# Tuning a nanobody against a Peribacillus NAD(P)H-binding protein

A single arginine stands out on this site, the only charged residue in a largely nonpolar patch formed by a helix, a strand and nearby loops. The target is an NAD(P)H-binding protein from Peribacillus, possibly just one domain of it, and the binder is a nanobody. All structures and effects here are predictions from a structural model, plausible but untested.

Target: MTYTIVRPVALTNEQASGKIFADEKVFHTDKSIPRADVAAVLAQSVTEEITFNKTFKIFSGTLPIKESLNNI

Starting nanobody: DVQLVESGGGSVQAGGSLRLSCAASGRTSDIKLEAWFRQAPGKEREFVVAIVLEYGYTSYADSVKGRFTISVDNAKDTVYLQMNSLKPEDTAVYYCAAGDLSNGFTIYFPYWGLGTQVTVSS

A model of the two together, with the target as the first chain:
Amino acid sequence: MTYTIVRPVALTNEQASGKIFADEKVFHTDKSIPRADVAAVLAQSVTEEITFNKTFKIFSGTLPIKESLNNI
Amino acid sequence: DVQLVESGGGSVQAGGSLRLSCAASGRTSDIKLEAWFRQAPGKEREFVVAIVLEYGYTSYADSVKGRFTISVDNAKDTVYLQMNSLKPEDTAVYYCAAGDLSNGFTIYFPYWGLGTQVTVSS
């Protein structure tokens, strides 16, 4: 079975921005991400082969979700 | 534990419609992600559609976009799959699956129904 592990940073209750940064590298950051953006990333990741069997961190960023996932 | 029961399968002619239901019971508060998969004889199980329940975000396989629609009735813990413009290649056993996000937002489907048969004739 294919799996994807999304590791969000500190969660906020702000509106979804639709703009994130995604990275496989493990690093410390003080950035945050709206819970609604995390949910949108999860939905998109179900069909994005580039995320299959990977673990990656996400936080608020400047790129649309699909484009950000292509850079991990 | 969580149990999933599919219903609504059957036989239709090409171009027809069917509506599948997936009723969840047990520890349903742990379910955050629900999906439909399908498996035709001799083929591997393939993804059809998923929904993130809290926010309603959806993701569809390209082969069903524009023809299939997933929806949710949270009061009944039930997910529906409306299948329109059915084609013979949609013939398969359709499985409902559910995932728990409690372990770091993992996309993984530990819970599965037994499936419901959909047959589309030419």
């Amino acid at each position: 079975m294919t799996y994807t592990i999304v590791r969000p940073v500190a969660l906020t209750n702000e509106q979804a921005s639709g703009k994130i940064f995604a990275d496989e590298k493990v690093f410390h950051t003080d950035k945050s991400i709206p819970r609604a953006d995390v949910a949108a990333v999860l939905a998109q990741s179900v069909t994005e082969e580039i995320t299959f069997n990977k673990t990656f961190k996400i936080f608020s960023g400047t790129l649309p979700i699909k484009e950000s996932l292509n850079n991990i | 534990d969580v149990q999933l029961v599919e219903s609504g399968g059957g036989s239709v002619q090409a171009g027809g419609s069917l509506r599948l239901s997936c009723a969840a019971s047990g520890r349903t508060s742990d379910i955050k992600l629900e999906a439909w998969f399908r498996q035709a004889p001799g083929k591997e199980r393939e993804f059809v559609v998923a929904i993130v329940l809290e926010y309603g975000y959806t993701s569809y396989a390209d082969s069903v976009k524009g023809r299939f629609t997933i929806s949710v009735d949270n009061a009944k813990d039930t997910v529906y799959l409306q299948m329109n413009s059915l084609k013979p290649e949609d013939t398969a056993v359709y499985y409902c699956a559910a995932g728990d996000l409690s372990n770091g937002f993992t996309i993984y489907f530990p819970y599965w129904g037994l499936g419901t048969q959909v047959t589309v004739s030419s």

Numbering is sequential along each chain, with no antibody scheme. The binder's CDR2 loop lies over the target helix from Arg35 to Thr47, while CDR3 pairs with the target backbone at Thr4 and Val6. Every substitution is in the binder, and each mutant is compared with the parent sequence, the best design so far.

## 1. Thr58 to Ser, Ser59 to Ala, Thr106 to Asp

This mutant, built from the starting sequence, is predicted to be the weaker binder. In the parent, Thr58 grazes target Ala43, Ser59 hydrogen-bonds to target Thr47 and the Ala43 backbone, and Thr106 rests on target Ile5. Alanine lacks serine's hydroxyl and aspartate brings a charge, but the mutant has no reliable modelled pose, and no single substitution can be blamed.

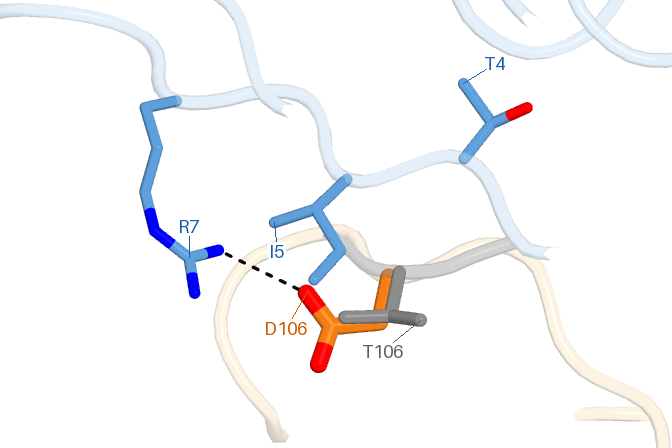
Thr106 to Asp near target Thr4, Ile5 and Arg7, with the old side chain gray, the new one orange and target residues blue. Each close-up shows one of several predicted models, with close polar atoms joined by dashes; the text goes by what most predictions agree on, which may be fewer bonds.

## 2. Tyr57 to Ile

With Tyr57 changed to Ile, predicted affinity is maintained, so the parent stays. Both side chains cover target Ala39 and Ala40, suggesting that this CDR2 position needs no ring. Elsewhere, binder Ser59 loses its hydrogen bond to target Thr47, while binder Leu33 and Phe109 reach target Val46.

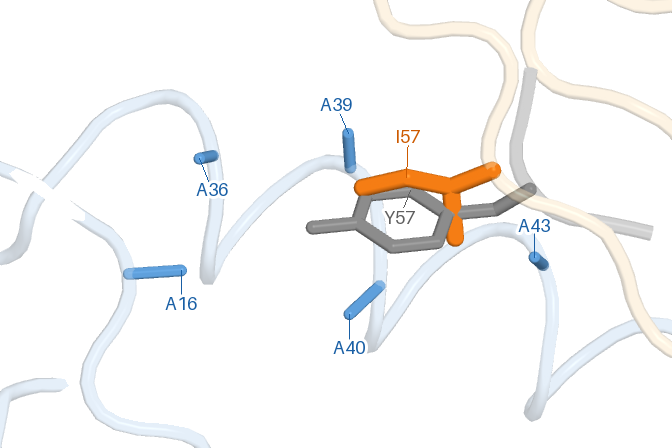
Tyr57 to Ile near target Ala36, Ala39, Ala40 and Ala43.

## 3. Gly104 to Asp

Here is what Gly104 to Asp does: it leaves expected affinity about unchanged. The CDR3 glycine makes no lasting contact, whereas aspartate leans on target Ile5. A carboxylate probably gains little from a hydrocarbon neighbour, and it is not kept.

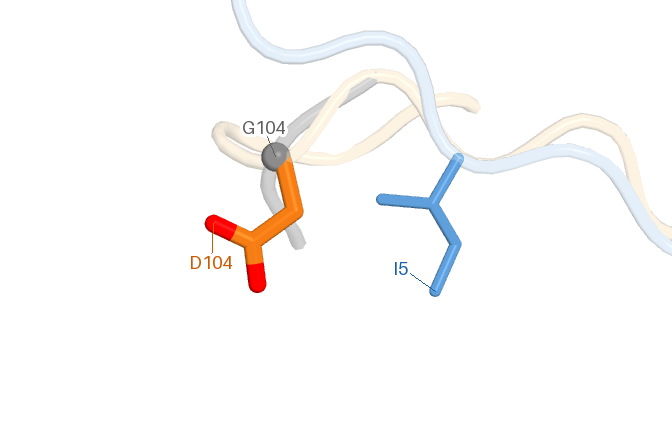
Gly104 to Asp beside target Ile5.

## 4. Tyr57 to Phe

The Tyr57 to Phe mutant is predicted to be neither stronger nor weaker, and the parent stands. The substitution removes only the hydroxyl from the ring over target Ala39 and Ala40. That group seems dispensable, although the mutant's pose is too uncertain to show its contacts.

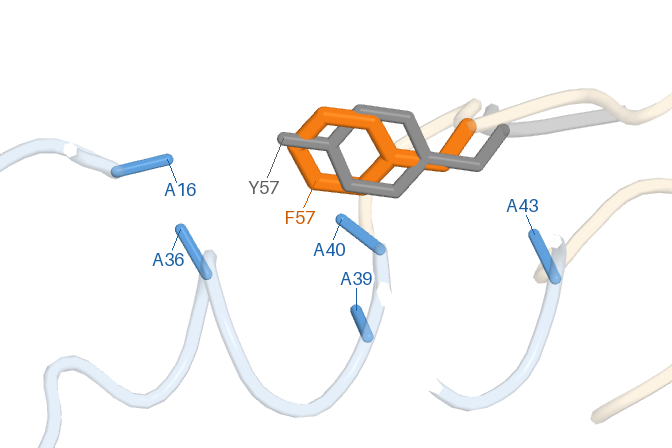
Tyr57 to Phe near target Ala36, Ala39, Ala40 and Ala43.

## 5. Val52 to Phe, Tyr55 to Gln, Tyr57 to Val

With these three CDR2 substitutions, computed affinity worsens. The parent's Val52 sits against target Ala39, Leu42 and Ala43, its Tyr55 against Arg35, Ala36 and Ala39, and its Tyr57 against Ala39 and Ala40. Enlarging the valine while removing both rings may spoil the fit, but no dependable pose emerges and the effects cannot be separated.

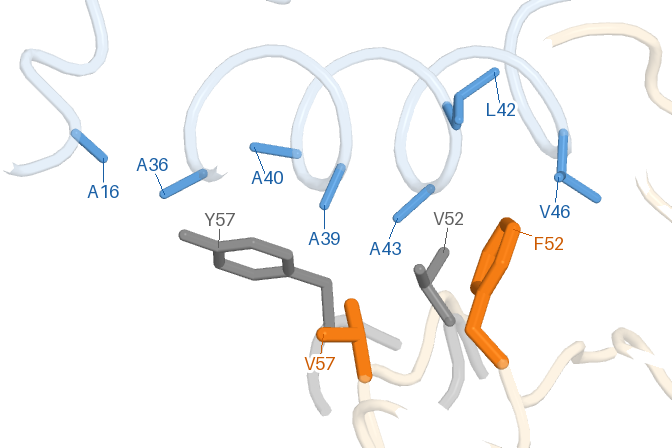
Tyr57 to Val and Val52 to Phe near target Ala39, Ala40, Leu42 and Ala43.

## 6. Phe105 to Asp

Changing Phe105 to Asp lowers predicted affinity. The parent's ring nestles among target Val6, Pro8, Val38 and Leu42, while its backbone hydrogen-bonds to that of Val6. The mutant cannot be placed with confidence, but a short, charged side chain would probably fill this oily patch poorly and resist burial.

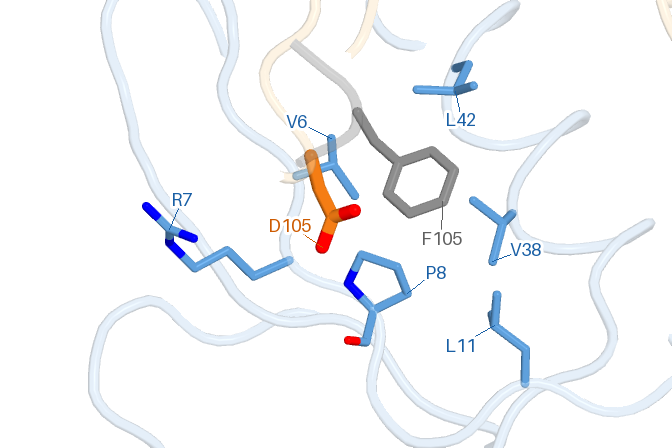
Phe105 to Asp near target Val6, Pro8, Val38 and Leu42.

## 7. Tyr55 to Met

The Tyr55 to Met mutant is modelled as the weaker binder. Tyrosine lies across target Arg35, Ala36 and Ala39, and the methionine version has no trustworthy pose. A flat ring can rest against an arginine and cover small alanines, which a flexible chain may do less well.

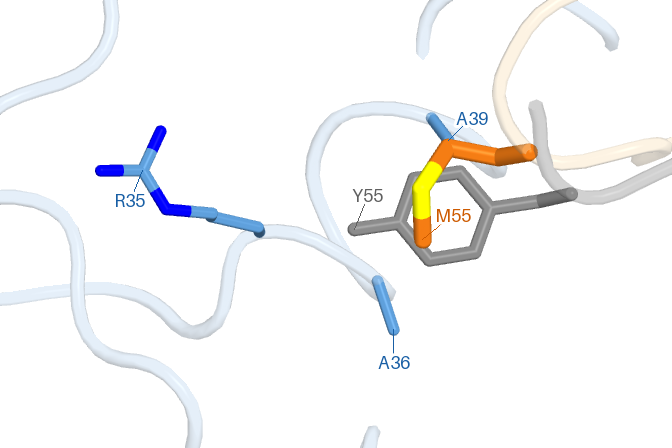
Tyr55 to Met near target Arg35, Ala36 and Ala39.

## 8. Phe105 to Tyr

With Phe105 changed to Tyr, predicted affinity improves greatly, and this mutant becomes the parent sequence. The ring still meets target Val6, Pro8, Val38 and Leu42, and the backbone bond to Val6 persists. These unchanged contacts do not explain the gain. The hydroxyl may suit the edge of the patch, but no new hydrogen bond appears.

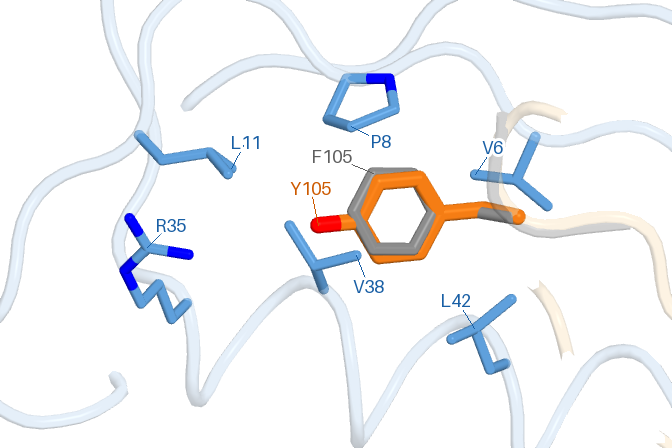
Phe105 to Tyr near target Val6, Pro8, Leu11, Arg35, Val38 and Leu42.

## 9. Lys32 to Tyr, Leu53 to Thr, Pro110 to Ala

Together these substitutions raise expected affinity, and all three pass into the parent sequence. They lie in CDR1, CDR2 and CDR3 respectively, and none steadily touches the target before or after. Binder Leu33 gains contact with target Val46, while binder Val52 leaves target Leu42. The loops may settle differently, but no one substitution can take the credit.

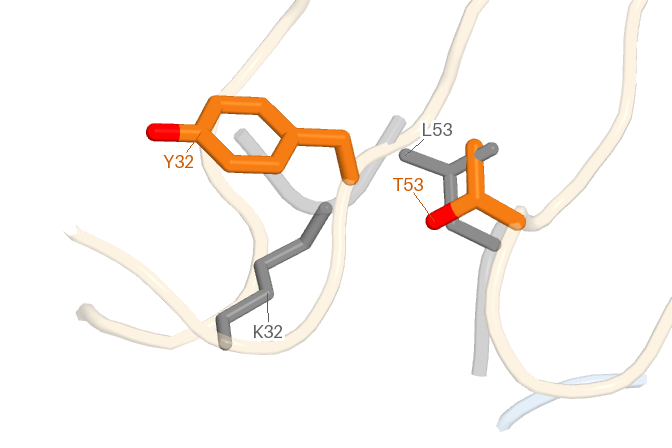
Lys32 to Tyr and Leu53 to Thr, with no target residue close enough to draw.

## 10. Asn103 to Arg

The Asn103 to Arg mutant is predicted to bind about as well as its parent, which is retained. Neither side chain at this CDR3 position holds a contact with the target, so the added charge probably has no partner.

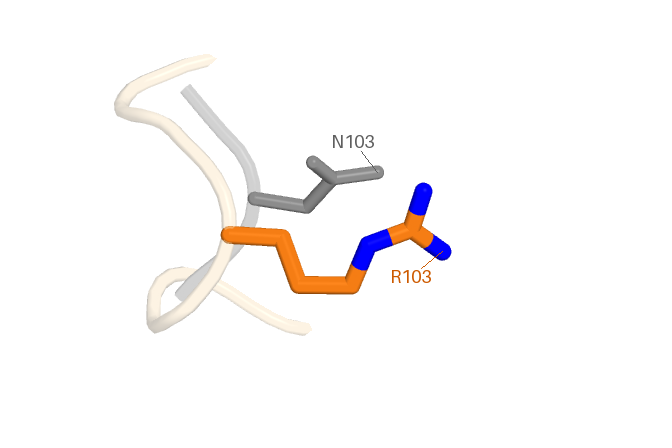
Asn103 to Arg, with no target residue near enough to show.

## 11. Ser59 to Gln

With Ser59 changed to Gln, computed affinity holds steady, and serine stays. Glutamine preserves the hydrogen bond to target Thr47 and also lies against Gln44 and Thr47. Either neutral polar group seems adequate, and the extra reach brings no evident benefit.

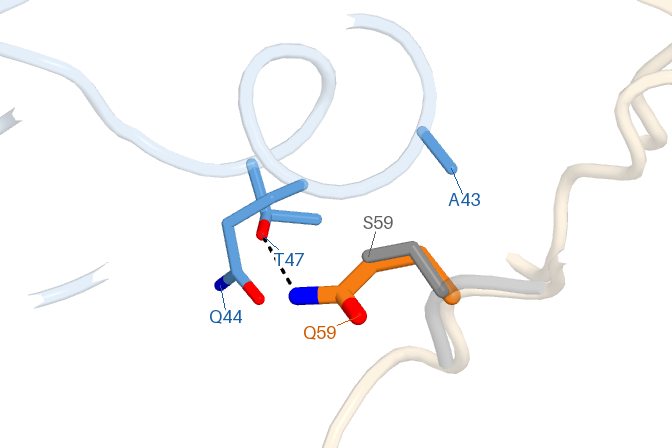
Ser59 to Gln near target Ala43, Gln44 and Thr47.

## 12. Ser59 to Asp, Tyr105 to Gly, Thr106 to Arg

This combination sharply lowers predicted affinity and leaves the pose unresolved. Glycine removes the ring that, in the current parent, touches target Val6, Pro8, Leu11, Val38 and Leu42. The other substitutions put charges where the binder meets target Thr47 and Ile5. Losing the ring is a plausible cause, though it is not isolated here.

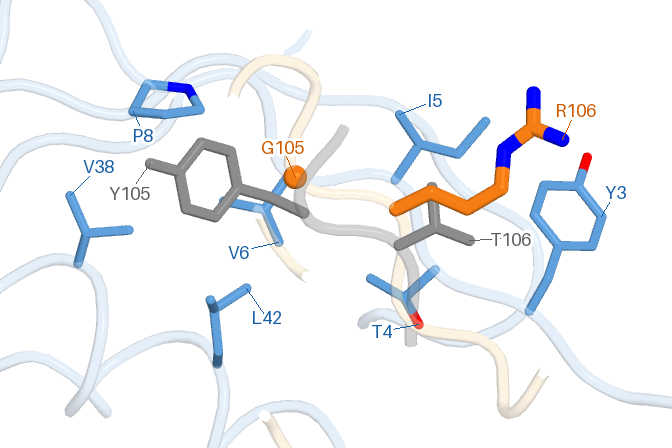
Tyr105 to Gly and Thr106 to Arg near target Ile5, Val6, Pro8, Val38 and Leu42.

## 13. Leu33 to Ile, Tyr55 to His, Tyr105 to Gln

This mutant is predicted to be much the weaker binder. Leu33 rests on target Val46, whereas isoleucine only brushes Leu42 and Val46. His55 keeps target Ala36 and Ala39 but loses Arg35. Gln105 keeps the backbone bond and all of tyrosine's neighbours except target Leu11. Any of these may contribute, but a polar amide can plausibly touch a nonpolar patch without stabilizing the complex as a ring does.

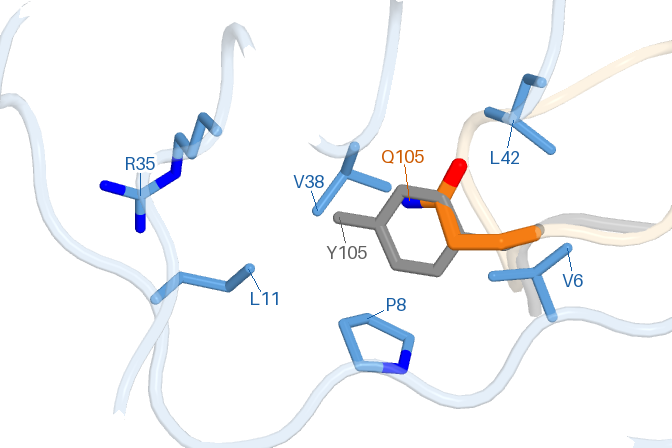
Tyr105 to Gln near target Val6, Pro8, Leu11, Val38 and Leu42.

## 14. Ile107 to Thr

With Ile107 changed to Thr, modelled affinity improves, and the parent sequence takes on the substitution. Both CDR3 residues pair backbone to backbone with target Thr4 and touch Ser45 and Val46, but threonine's hydroxyl adds a hydrogen bond to the Thr4 backbone. That bond apparently outweighs the contact with target Leu42 lost here and at binder Leu101 and Tyr105.

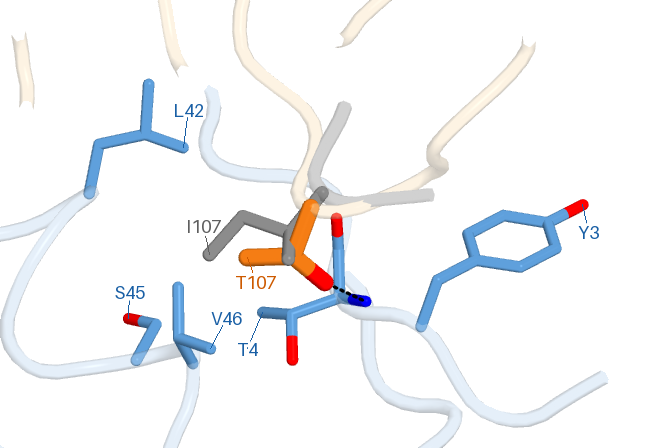
Ile107 to Thr near target Thr4, Leu42, Ser45 and Val46.

## 15. Tyr55 to Ser

Changing Tyr55 to Ser greatly lowers expected affinity. Serine loses tyrosine's hold on target Arg35, Ala36 and Ala39, probably because it is too short. Neighbours shift too: binder Tyr57 moves from target Ala39 to Ala43, and binder Leu33 leaves target Val46. As with methionine, the result suggests that the broad ring matters.

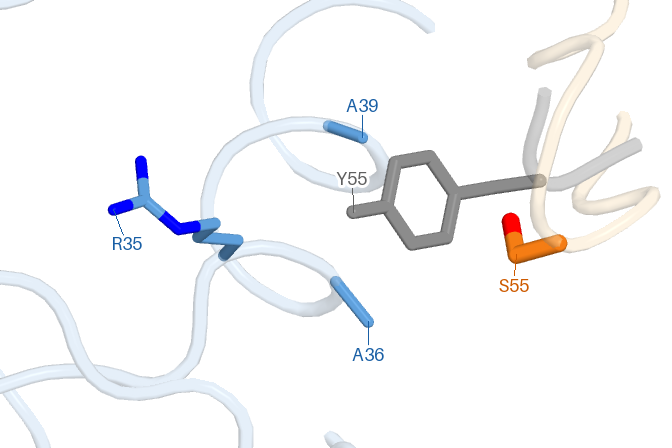
Tyr55 to Ser near target Arg35, Ala36 and Ala39.

## 16. Val52 to Ile

The Val52 to Ile mutant is predicted to be neither stronger nor weaker, so valine remains. Isoleucine keeps target Ala43 but loses Ala39, while binder Leu101, Tyr105 and Thr107 regain target Leu42. The extra carbon seems to redistribute packing without net gain.

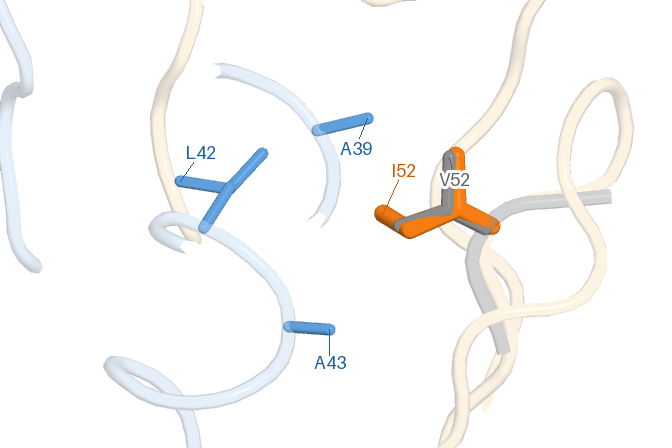
Val52 to Ile near target Ala39, Leu42 and Ala43.

## What this target wants from a binder

The best design is mutant 14, carrying Lys32 to Tyr, Leu53 to Thr, Phe105 to Tyr, Ile107 to Thr and Pro110 to Ala. It is predicted to bind far better than the starting sequence, with moderate confidence in the modelled interface.

Final nanobody: DVQLVESGGGSVQAGGSLRLSCAASGRTSDIYLEAWFRQAPGKEREFVVAIVTEYGYTSYADSVKGRFTISVDNAKDTVYLQMNSLKPEDTAVYYCAAGDLSNGYTTYFAYWGLGTQVTVSS

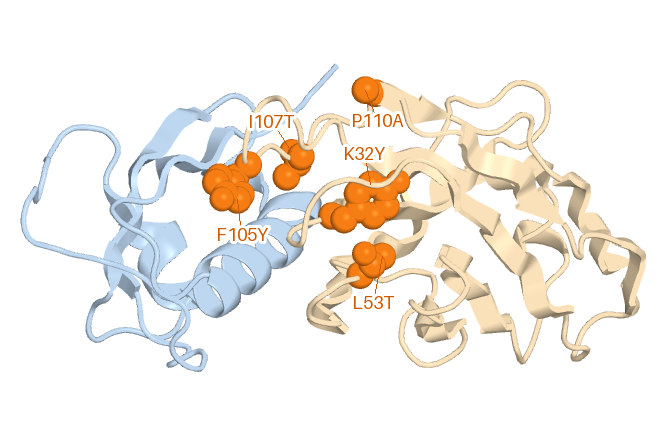
The final complex, with the target pale blue, the binder pale orange and side chains that differ from the start as orange spheres.

The predictions favor tyrosines at binder position 105, against target Pro8 and Val38, and at 55, across target Arg35, Ala36 and Ala39. They favor CDR3 backbone pairing with target Thr4 and Val6, reinforced by threonine at 107. Binder Leu33, Phe47 and Ala50 supply nonpolar cover for target Val46.

Other binder positions allow more choice: valine or isoleucine at 52, tyrosine, isoleucine or perhaps phenylalanine at 57, and serine or glutamine at 59. Added charge at 103 or 104 brings no predicted gain. Above all, the predictions argue against replacing the ring at 55 or 105 with a small, flexible or charged side chain.